Student: How does a small protein grip a helical surface where a few greasy side chains lie among many charged ones, mostly acidic? That is the problem posed by this site on a bacterial nucleotidyltransferase domain-containing protein.

The target is: MESENKNLLKLKELVTGFLKDEKVTILVFGSRARKENLPFSDVDIGIMPHNGFSDIKLALLREKIEDSSIPYKVDIVNLAEVSQGFRKEVLKDAVIWKD

The starting minibinder, 76 residues long, is: PNFFERLRDEIRDSPRIRRNLEALARRLGKSLAEVEREFDEAFDFMAGNLPPGMSEERAARVARDYQGRRTERLAR

The predicted pose of the binder on its target:
Amino acid sequence: MESENKNLLKLKELVTGFLKDEKVTILVFGSRARKENLPFSDVDIGIMPHNGFSDIKLALLREKIEDSSIPYKVDIVNLAEVSQGFRKEVLKDAVIWKD
Amino acid sequence: PNFFERLRDEIRDSPRIRRNLEALARRLGKSLAEVEREFDEAFDFMAGNLPPGMSEERAARVARDYQGRRTERLAR
Repeated sequence: MESENKNLLKLKELVTGFLKDEKVTILVFGSRARKENLPFSDVDIGIMPHNGFSDIKLALLREKIEDSSIPYKVDIVNLAEVSQGFRKEVLKDAVIWKD
Repeated sequence: PNFFERLRDEIRDSPRIRRNLEALARRLGKSLAEVEREFDEAFDFMAGNLPPGMSEERAARVARDYQGRRTERLAR
């Protein structure tokens, strides 16, 4: 079994590289951030824009991940567009990938 | 008709998108025609912002993903 650490690092490098010029915070939340995940659990990624941000960029990122060799189902959420309550829950345990 | 015009019409008329546009029209007190026109404008804007040289297959996947999430959000 390929190490989850190697696959997660590959995902991190793809996502942070794709968004490197965007003014966004990138974080992981959910069971993986709490270290309560199963080996094949989804990866929940949150994007917090600092300023205006086009969701077209996220659609392109999702397609790039789908076209890659990354074995996870990856859920990407624009945190500027979720309820305040959900955002607060996400931020309690989030792991920051890019600030 | 060009590829993006056909794709736009196909996506707009798909069952999932149609349900969301009908719900949005009810919520906003607009006609379905008004909401469909707004959908077409948003679609054309998205299409103009895709990278050049993207294959039709990949462009369709991006468009379905983007428009599906957008219309679902608006209908809430």

Tutor: It has to cover the nonpolar atoms while leaving the charges with partners or water. Here the target's Ile56, Ala59 and Leu60 are nonpolar, Asp55, Glu63, Asp67 and Glu81 are negative, and Arg62 is positive. The binder faces them with its third and fourth helices and the loop between. Every structure and binding outcome here is computed, not measured. We compare each variant with the parent sequence, meaning the best design so far.

Student: What does R73H do, near the end of the fourth helix?

Tutor: It is predicted to weaken binding sharply. The binder's Arg73 forms salt bridges with the target's Asp55 and Glu81 and packs against Glu81, whereas the variant has no reliable docked position. Histidine is shorter and mostly neutral, so it probably cannot maintain that pairing.

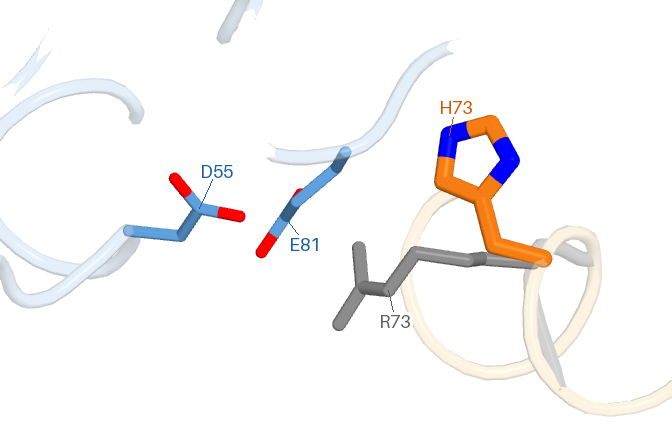
R73H laid onto the parent's pose near Asp55 and Glu81, with the old side chain gray, the new one orange and target residues blue. Here and below, any dashes link polar atoms that lie close in one sampled model; a bond that most other predictions lack is treated as absent in the text.

Student: And M46L/D65V, with a change in each contacting helix?

Tutor: Predicted affinity falls steeply. In the parent, Met46 rests on the target's Ile56 and Asp65 pairs with the target's Arg62. Valine cannot form that salt bridge, and leucine is branched where methionine is flexible. The complex becomes uncertain, and either change could be responsible.

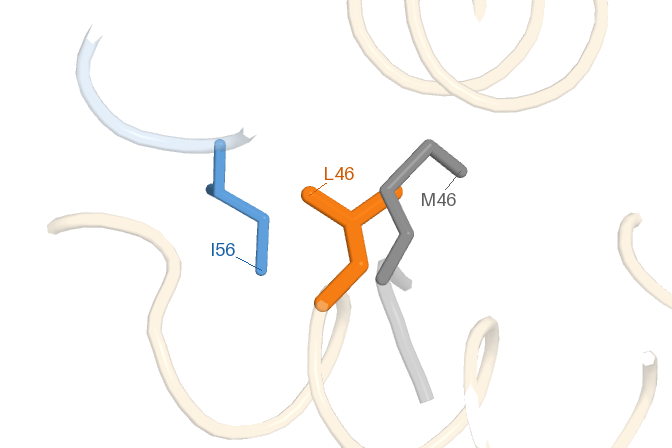
M46L beside the target's Ile56.

Student: What about R73K?

Tutor: This is predicted to strengthen binding. Lysine keeps the salt bridges to the target's Asp55 and Glu81, though it gives up arginine's packing against Glu81. Taken with histidine, that suggests a long, positive side chain suits this spot, but the contacts don't explain why lysine is preferred. R73K joins the parent sequence.

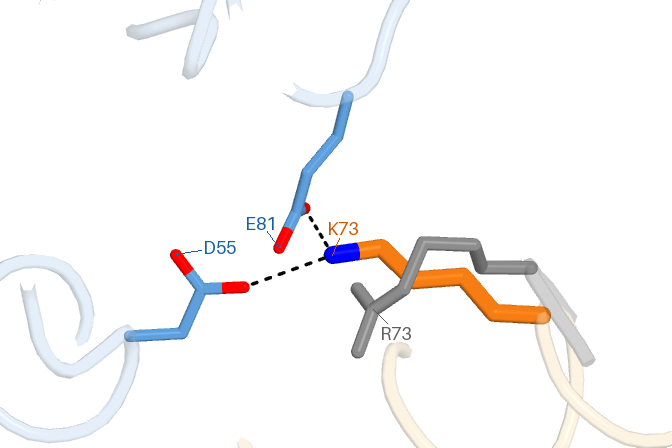
R73K with the target's Asp55 and Glu81.

Student: How does R58Y/Y66R fare, both in the fourth helix?

Tutor: It is expected to hurt badly. The binder's Arg58 has a salt bridge to the target's Glu63, and its Tyr66 lies over the target's Asp55, Ile56 and Ala59. The swap removes a charge beside an acid and puts one over largely nonpolar surface. Both seem unfavorable, but without a trustworthy pose we cannot divide the blame.

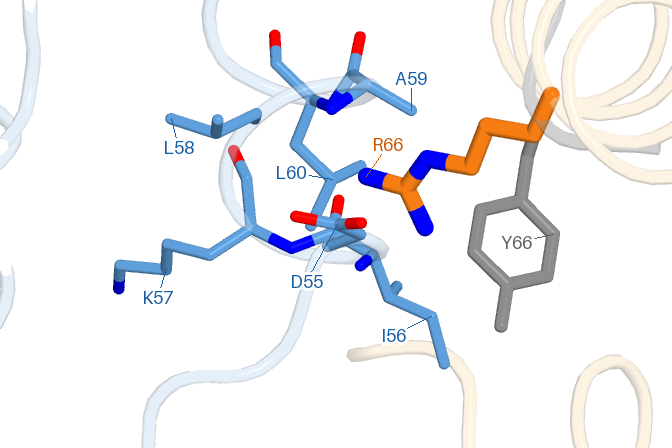
Y66R laid onto the parent's pose, beside target residues including Asp55, Ile56 and Ala59.

Student: What happens with R69M?

Tutor: Predicted affinity drops a long way. The binder's Arg69 packs against the target's Arg62, placing like charges close together. Methionine should relieve that repulsion, yet no convincing complex emerges. The contacts don't account for this result.

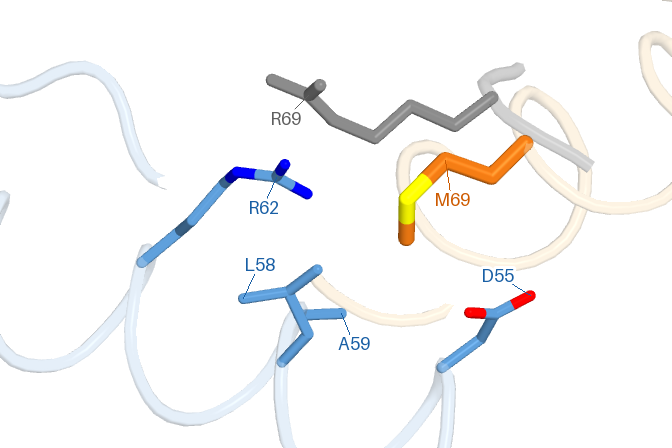
R69M near the target's Asp55, Leu58, Ala59 and Arg62.

Student: And R61L, earlier in that helix?

Tutor: That is predicted to diminish binding greatly. The parent's Arg61 packs against the target's Glu63 and forms salt bridges with Glu63 and Asp67. Leucine offers these acids no charge or hydrogen bond, which may be why the docking becomes uncertain.

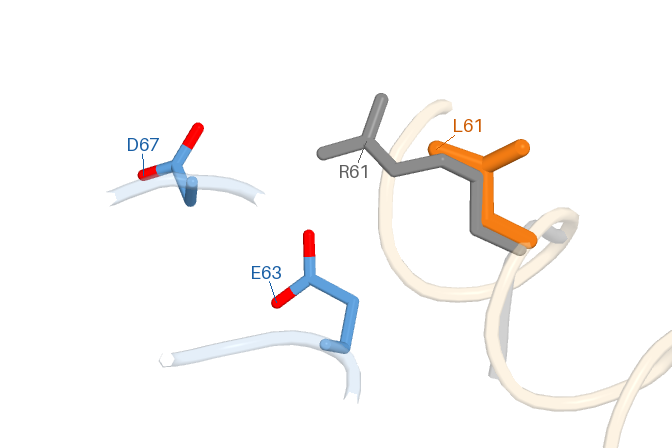
R61L laid onto the parent's pose by the target's Glu63 and Asp67.

Student: What does D44A do in the third helix?

Tutor: It is expected to help. Neither aspartate nor alanine at binder position 44 makes steady contact with the target, so any explanation is indirect. Alanine favors helices and may steady the one carrying Phe45 and Met46, and shedding a negative charge may suit an acidic site. The parent sequence now has D44A and R73K.

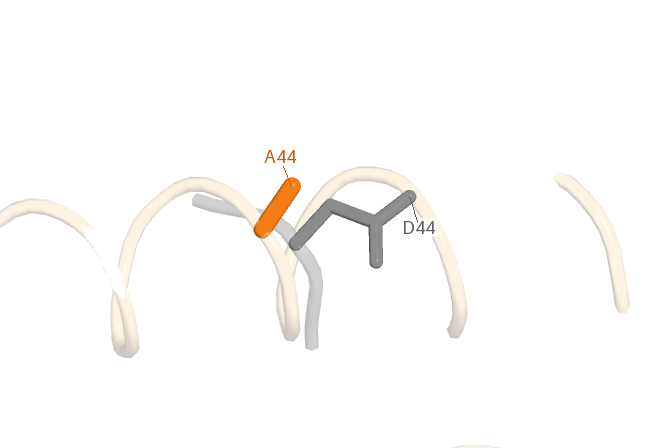
D44A, with no target residue close enough to be drawn.

Student: What about D65E/K73R, which preserves both charges?

Tutor: Predicted affinity falls heavily, and the pose is no longer dependable. In the parent, Asp65 pairs with the target's Arg62, and Lys73 with its Asp55 and Glu81. Arginine at 73 is compatible with docking in the starting design, so glutamate's extra length is a suspect, but this pair doesn't isolate it.

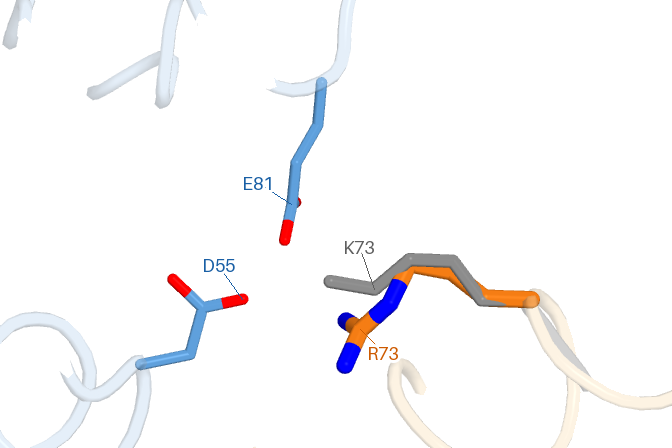
K73R laid onto the parent's pose near the target's Asp55 and Glu81.

Student: How does M54F/R69A turn out?

Tutor: It is predicted to weaken binding severely. The binder's Met54, in the loop, touches the target's Leu60, and a rigid ring may fit there less easily. Alanine at 69 removes the repulsion with the target's Arg62 but also the reach to pack against it. No clear binding arrangement remains to tell these effects apart.

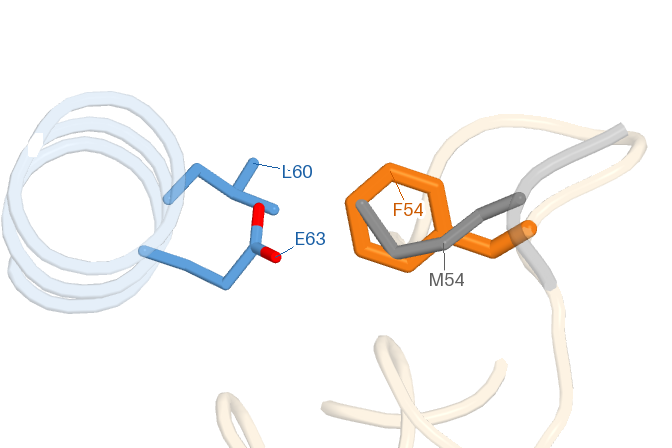
M54F beside the target's Leu60 and Glu63.

Student: And R69M alone, now that the parent carries D44A?

Tutor: Again it is expected to hurt a great deal. The parent's Arg69 still lies against the target's Arg62, and the methionine variant still has no well-defined pose. Removing that like-charge contact is not enough in this background either.

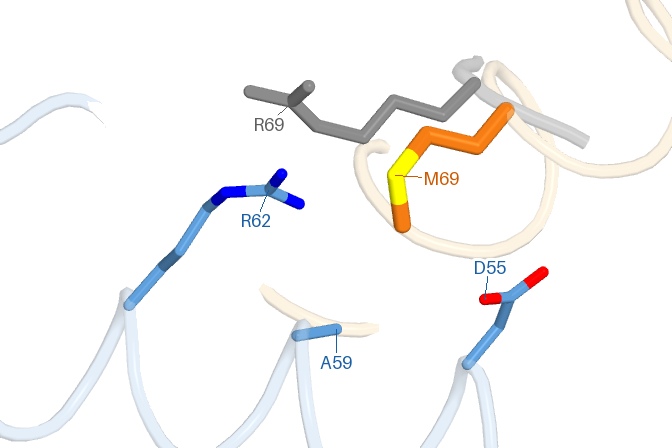
R69M near the target's Asp55, Ala59 and Arg62.

Student: What about M46I/R69Y?

Tutor: Predicted affinity is far lower. Isoleucine replaces the flexible methionine that touches the target's Ile56, and tyrosine puts a broad ring where arginine meets the target's Arg62. Either shape might fit poorly, but the modelled complex is too uncertain to say.

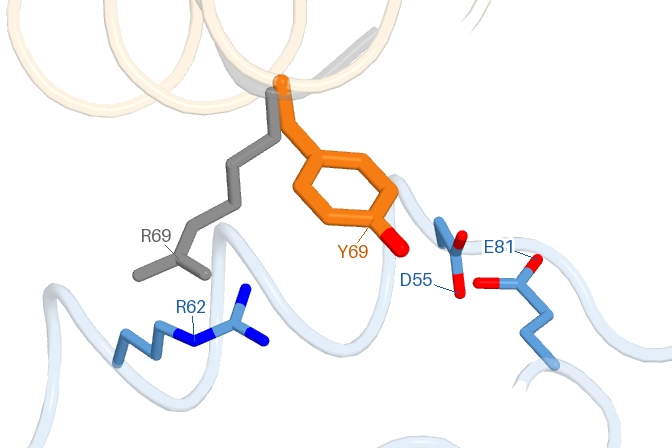
R69Y laid onto the parent's pose among the target's Asp55, Arg62 and Glu81.

Student: And M46L/Y66W?

Tutor: The pair is predicted to diminish binding drastically. The binder's Met46 and Tyr66 both touch the target's Ile56, so this reshapes its cover from two sides, and docking becomes unreliable. Tryptophan may be too bulky, although M46L also appears in an earlier variant with a large predicted loss.

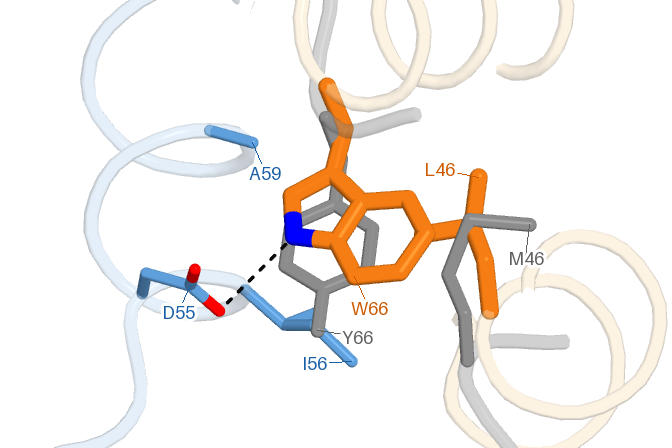
Y66W and M46L by the target's Asp55, Ile56 and Ala59.

Student: What does Y66F do by itself?

Tutor: Predicted affinity falls sharply. Phenylalanine still packs on the target's Asp55, Ile56 and Ala59, as tyrosine does, while elsewhere the binder's Arg58 stops packing against the target's Asp67. The missing hydroxyl may help position the ring or the helix, but the contacts don't explain so large a loss.

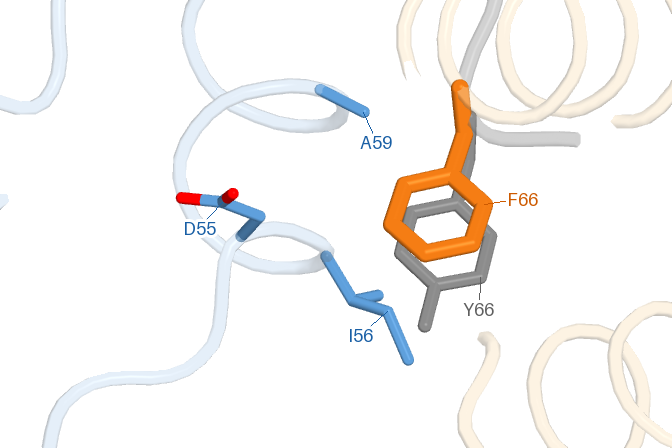
Y66F against the target's Asp55, Ile56 and Ala59.

Student: How about a polar replacement, R61N?

Tutor: It is predicted to weaken binding greatly, leaving no credible pose. Asparagine can form hydrogen bonds, but it is short and neutral, so it cannot replace arginine's salt bridges to the target's Glu63 and Asp67. Since leucine fares similarly, binder position 61 probably needs positive charge, reach or both.

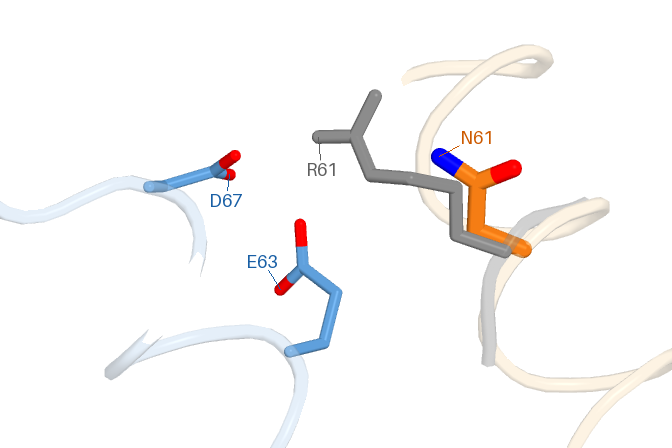
R61N facing the target's Glu63 and Asp67.

Student: What comes of R58Y/V62L?

Tutor: This is expected to hurt considerably. The parent's Arg58 now packs and pairs with the target's Glu63 and Asp67, while its Val62 sits against Ala59, Leu60 and Glu63 of the target. Tyrosine forfeits the charge, and leucine may crowd a close fit. The complex is unresolved, and neither change is isolated.

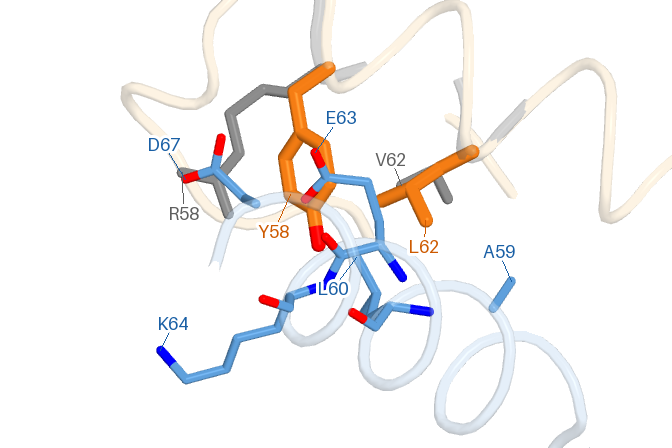
V62L and R58Y laid onto the parent's pose near the target's Ala59, Leu60, Glu63 and Asp67.

Student: And Y66K?

Tutor: Predicted affinity plunges. Lysine might pair with the target's Asp55, but it lacks the flat ring that covers Ile56 and Ala59, and the variant finds no secure placement. Together with the phenylalanine result, this suggests that both the ring and the hydroxyl of the binder's Tyr66 matter.

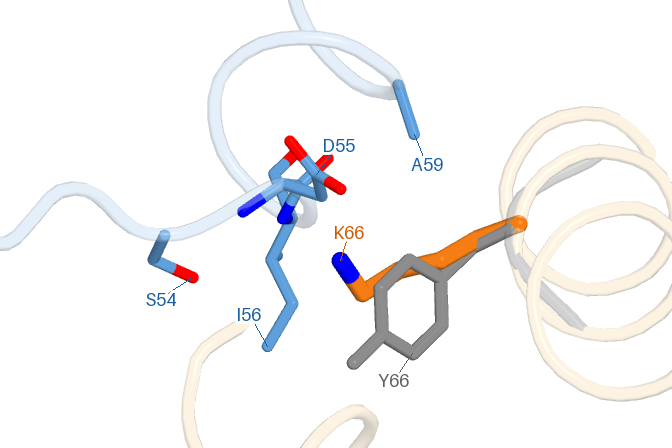
Y66K laid onto the parent's pose near the target's Ser54, Asp55, Ile56 and Ala59.

Student: What about Q67M/R69M in the fourth helix?

Tutor: Predicted affinity rises. The binder's Met69 packs against the target's Asp55 and Ala59, the like-charge contact with the target's Arg62 is gone, and the binder's Asp65 gains packing on Ala59. Binder position 67 has no steady target contact before or after.

Student: How does that square with R69M alone?

Tutor: On the same parent, R69M alone gives a large predicted loss, so adding Q67M makes the difference. Perhaps Met67 steadies the binder's fold and lets Met69 settle against the target. No variant carries Q67M alone, so we cannot tell how much Met69 contributes. Both changes enter the parent sequence.

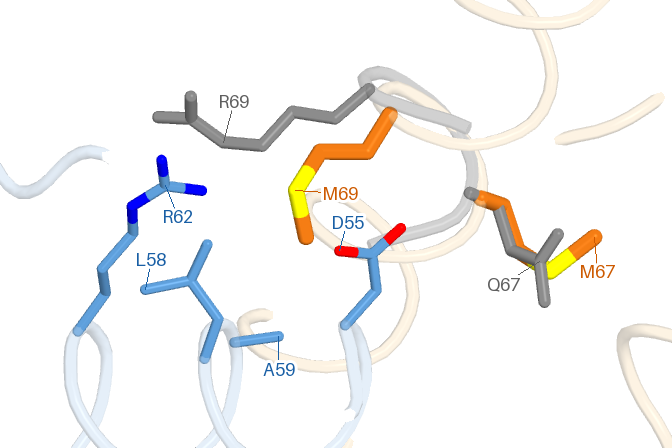
R69M and Q67M, with the target's Asp55, Leu58, Ala59 and Arg62.

Student: How does F45Y/P51M fare?

Tutor: It is predicted to diminish binding steeply. The binder's Phe45 lies on the target's Ile56, and its Pro51, in the loop, on the target's Leu60. Tyrosine brings a hydroxyl to a greasy contact, and losing proline may loosen the loop. Either could explain why the pose becomes doubtful.

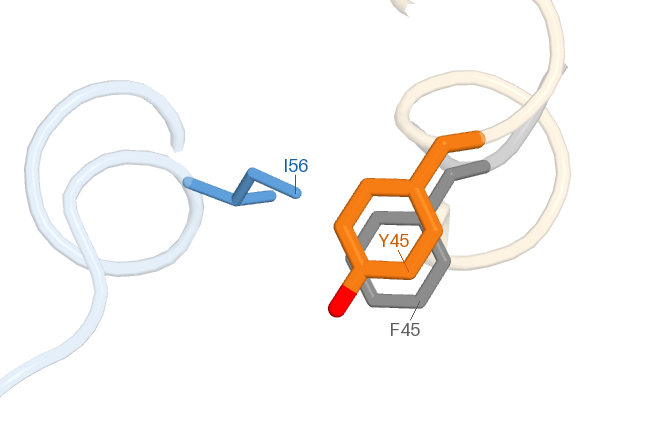
F45Y next to the target's Ile56.

Student: And V62T/Y66F?

Tutor: Predicted affinity falls far below the parent's, with no firm docking. Threonine resembles the binder's Val62 in shape but brings a hydroxyl toward the target's Ala59 and Leu60. Phenylalanine removes the hydroxyl from the binder's Tyr66, whose ring now packs on the target's Asp55 and Ile56. Y66F alone already gives a large predicted loss in an earlier parent, so threonine's share is unknown.

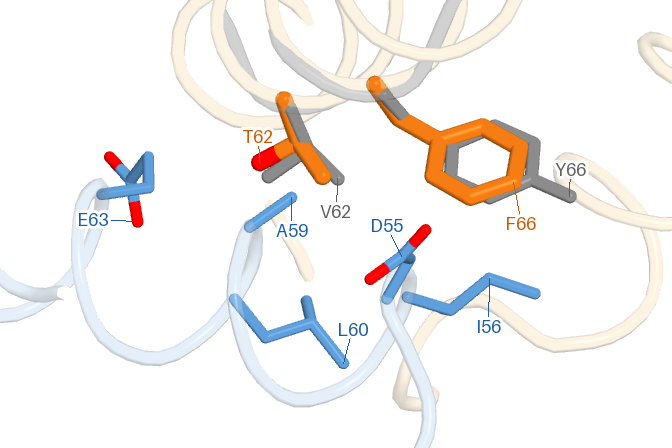
Y66F and V62T laid onto the parent's pose near the target's Asp55, Ile56, Ala59, Leu60 and Glu63.

Student: Which design comes out best overall?

Tutor: The one carrying D44A/Q67M/R69M/R73K. Its modelled interface is confident, and it is predicted to bind far more strongly than the starting design.

Its sequence is: PNFFERLRDEIRDSPRIRRNLEALARRLGKSLAEVEREFDEAFAFMAGNLPPGMSEERAARVARDYMGMRTEKLAR

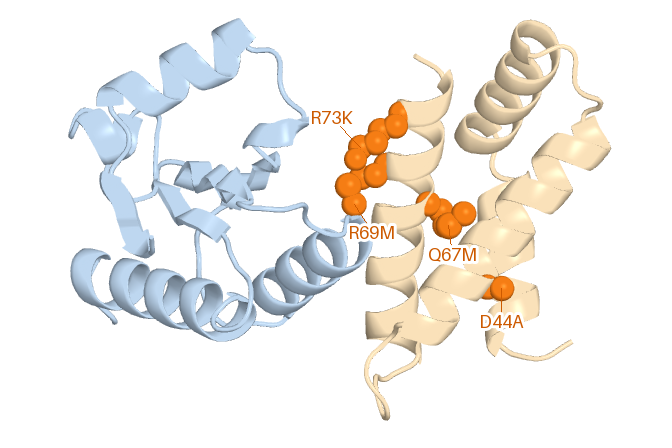
The whole final complex, with the target pale blue, the binder pale orange and the side chains that differ from the start as orange spheres.

Student: So what does this target want from a binder?

Tutor: The predictions favor a closely fitted, largely nonpolar center flanked by complementary charges. The binder's Phe45, Met46, Asn49 and Tyr66 cover the target's Ile56, while its Pro51 and Val62 meet Leu60. Tyrosine is preferred at 66, even over phenylalanine. The evidence for keeping Phe45, Met46, Pro51 and Val62 is less direct, because they change only in pairs.

At the edges, the predictions favor long, positive side chains: binder Arg58 and Arg61 for the target's Glu63 and Asp67, and binder Lys73 for its Asp55 and Glu81. The binder's Asp65 supplies the opposite charge for the target's Arg62. Of these, only positions 61 and 73 are changed singly. Away from the contacts, alanine is favored at binder position 44, and methionine at interface position 69 is favored only when accompanied by Met67.

The predictions argue against neutral replacements at 61 or 73, against replacing Tyr66, and against assuming that removing a like-charge contact is sufficient by itself.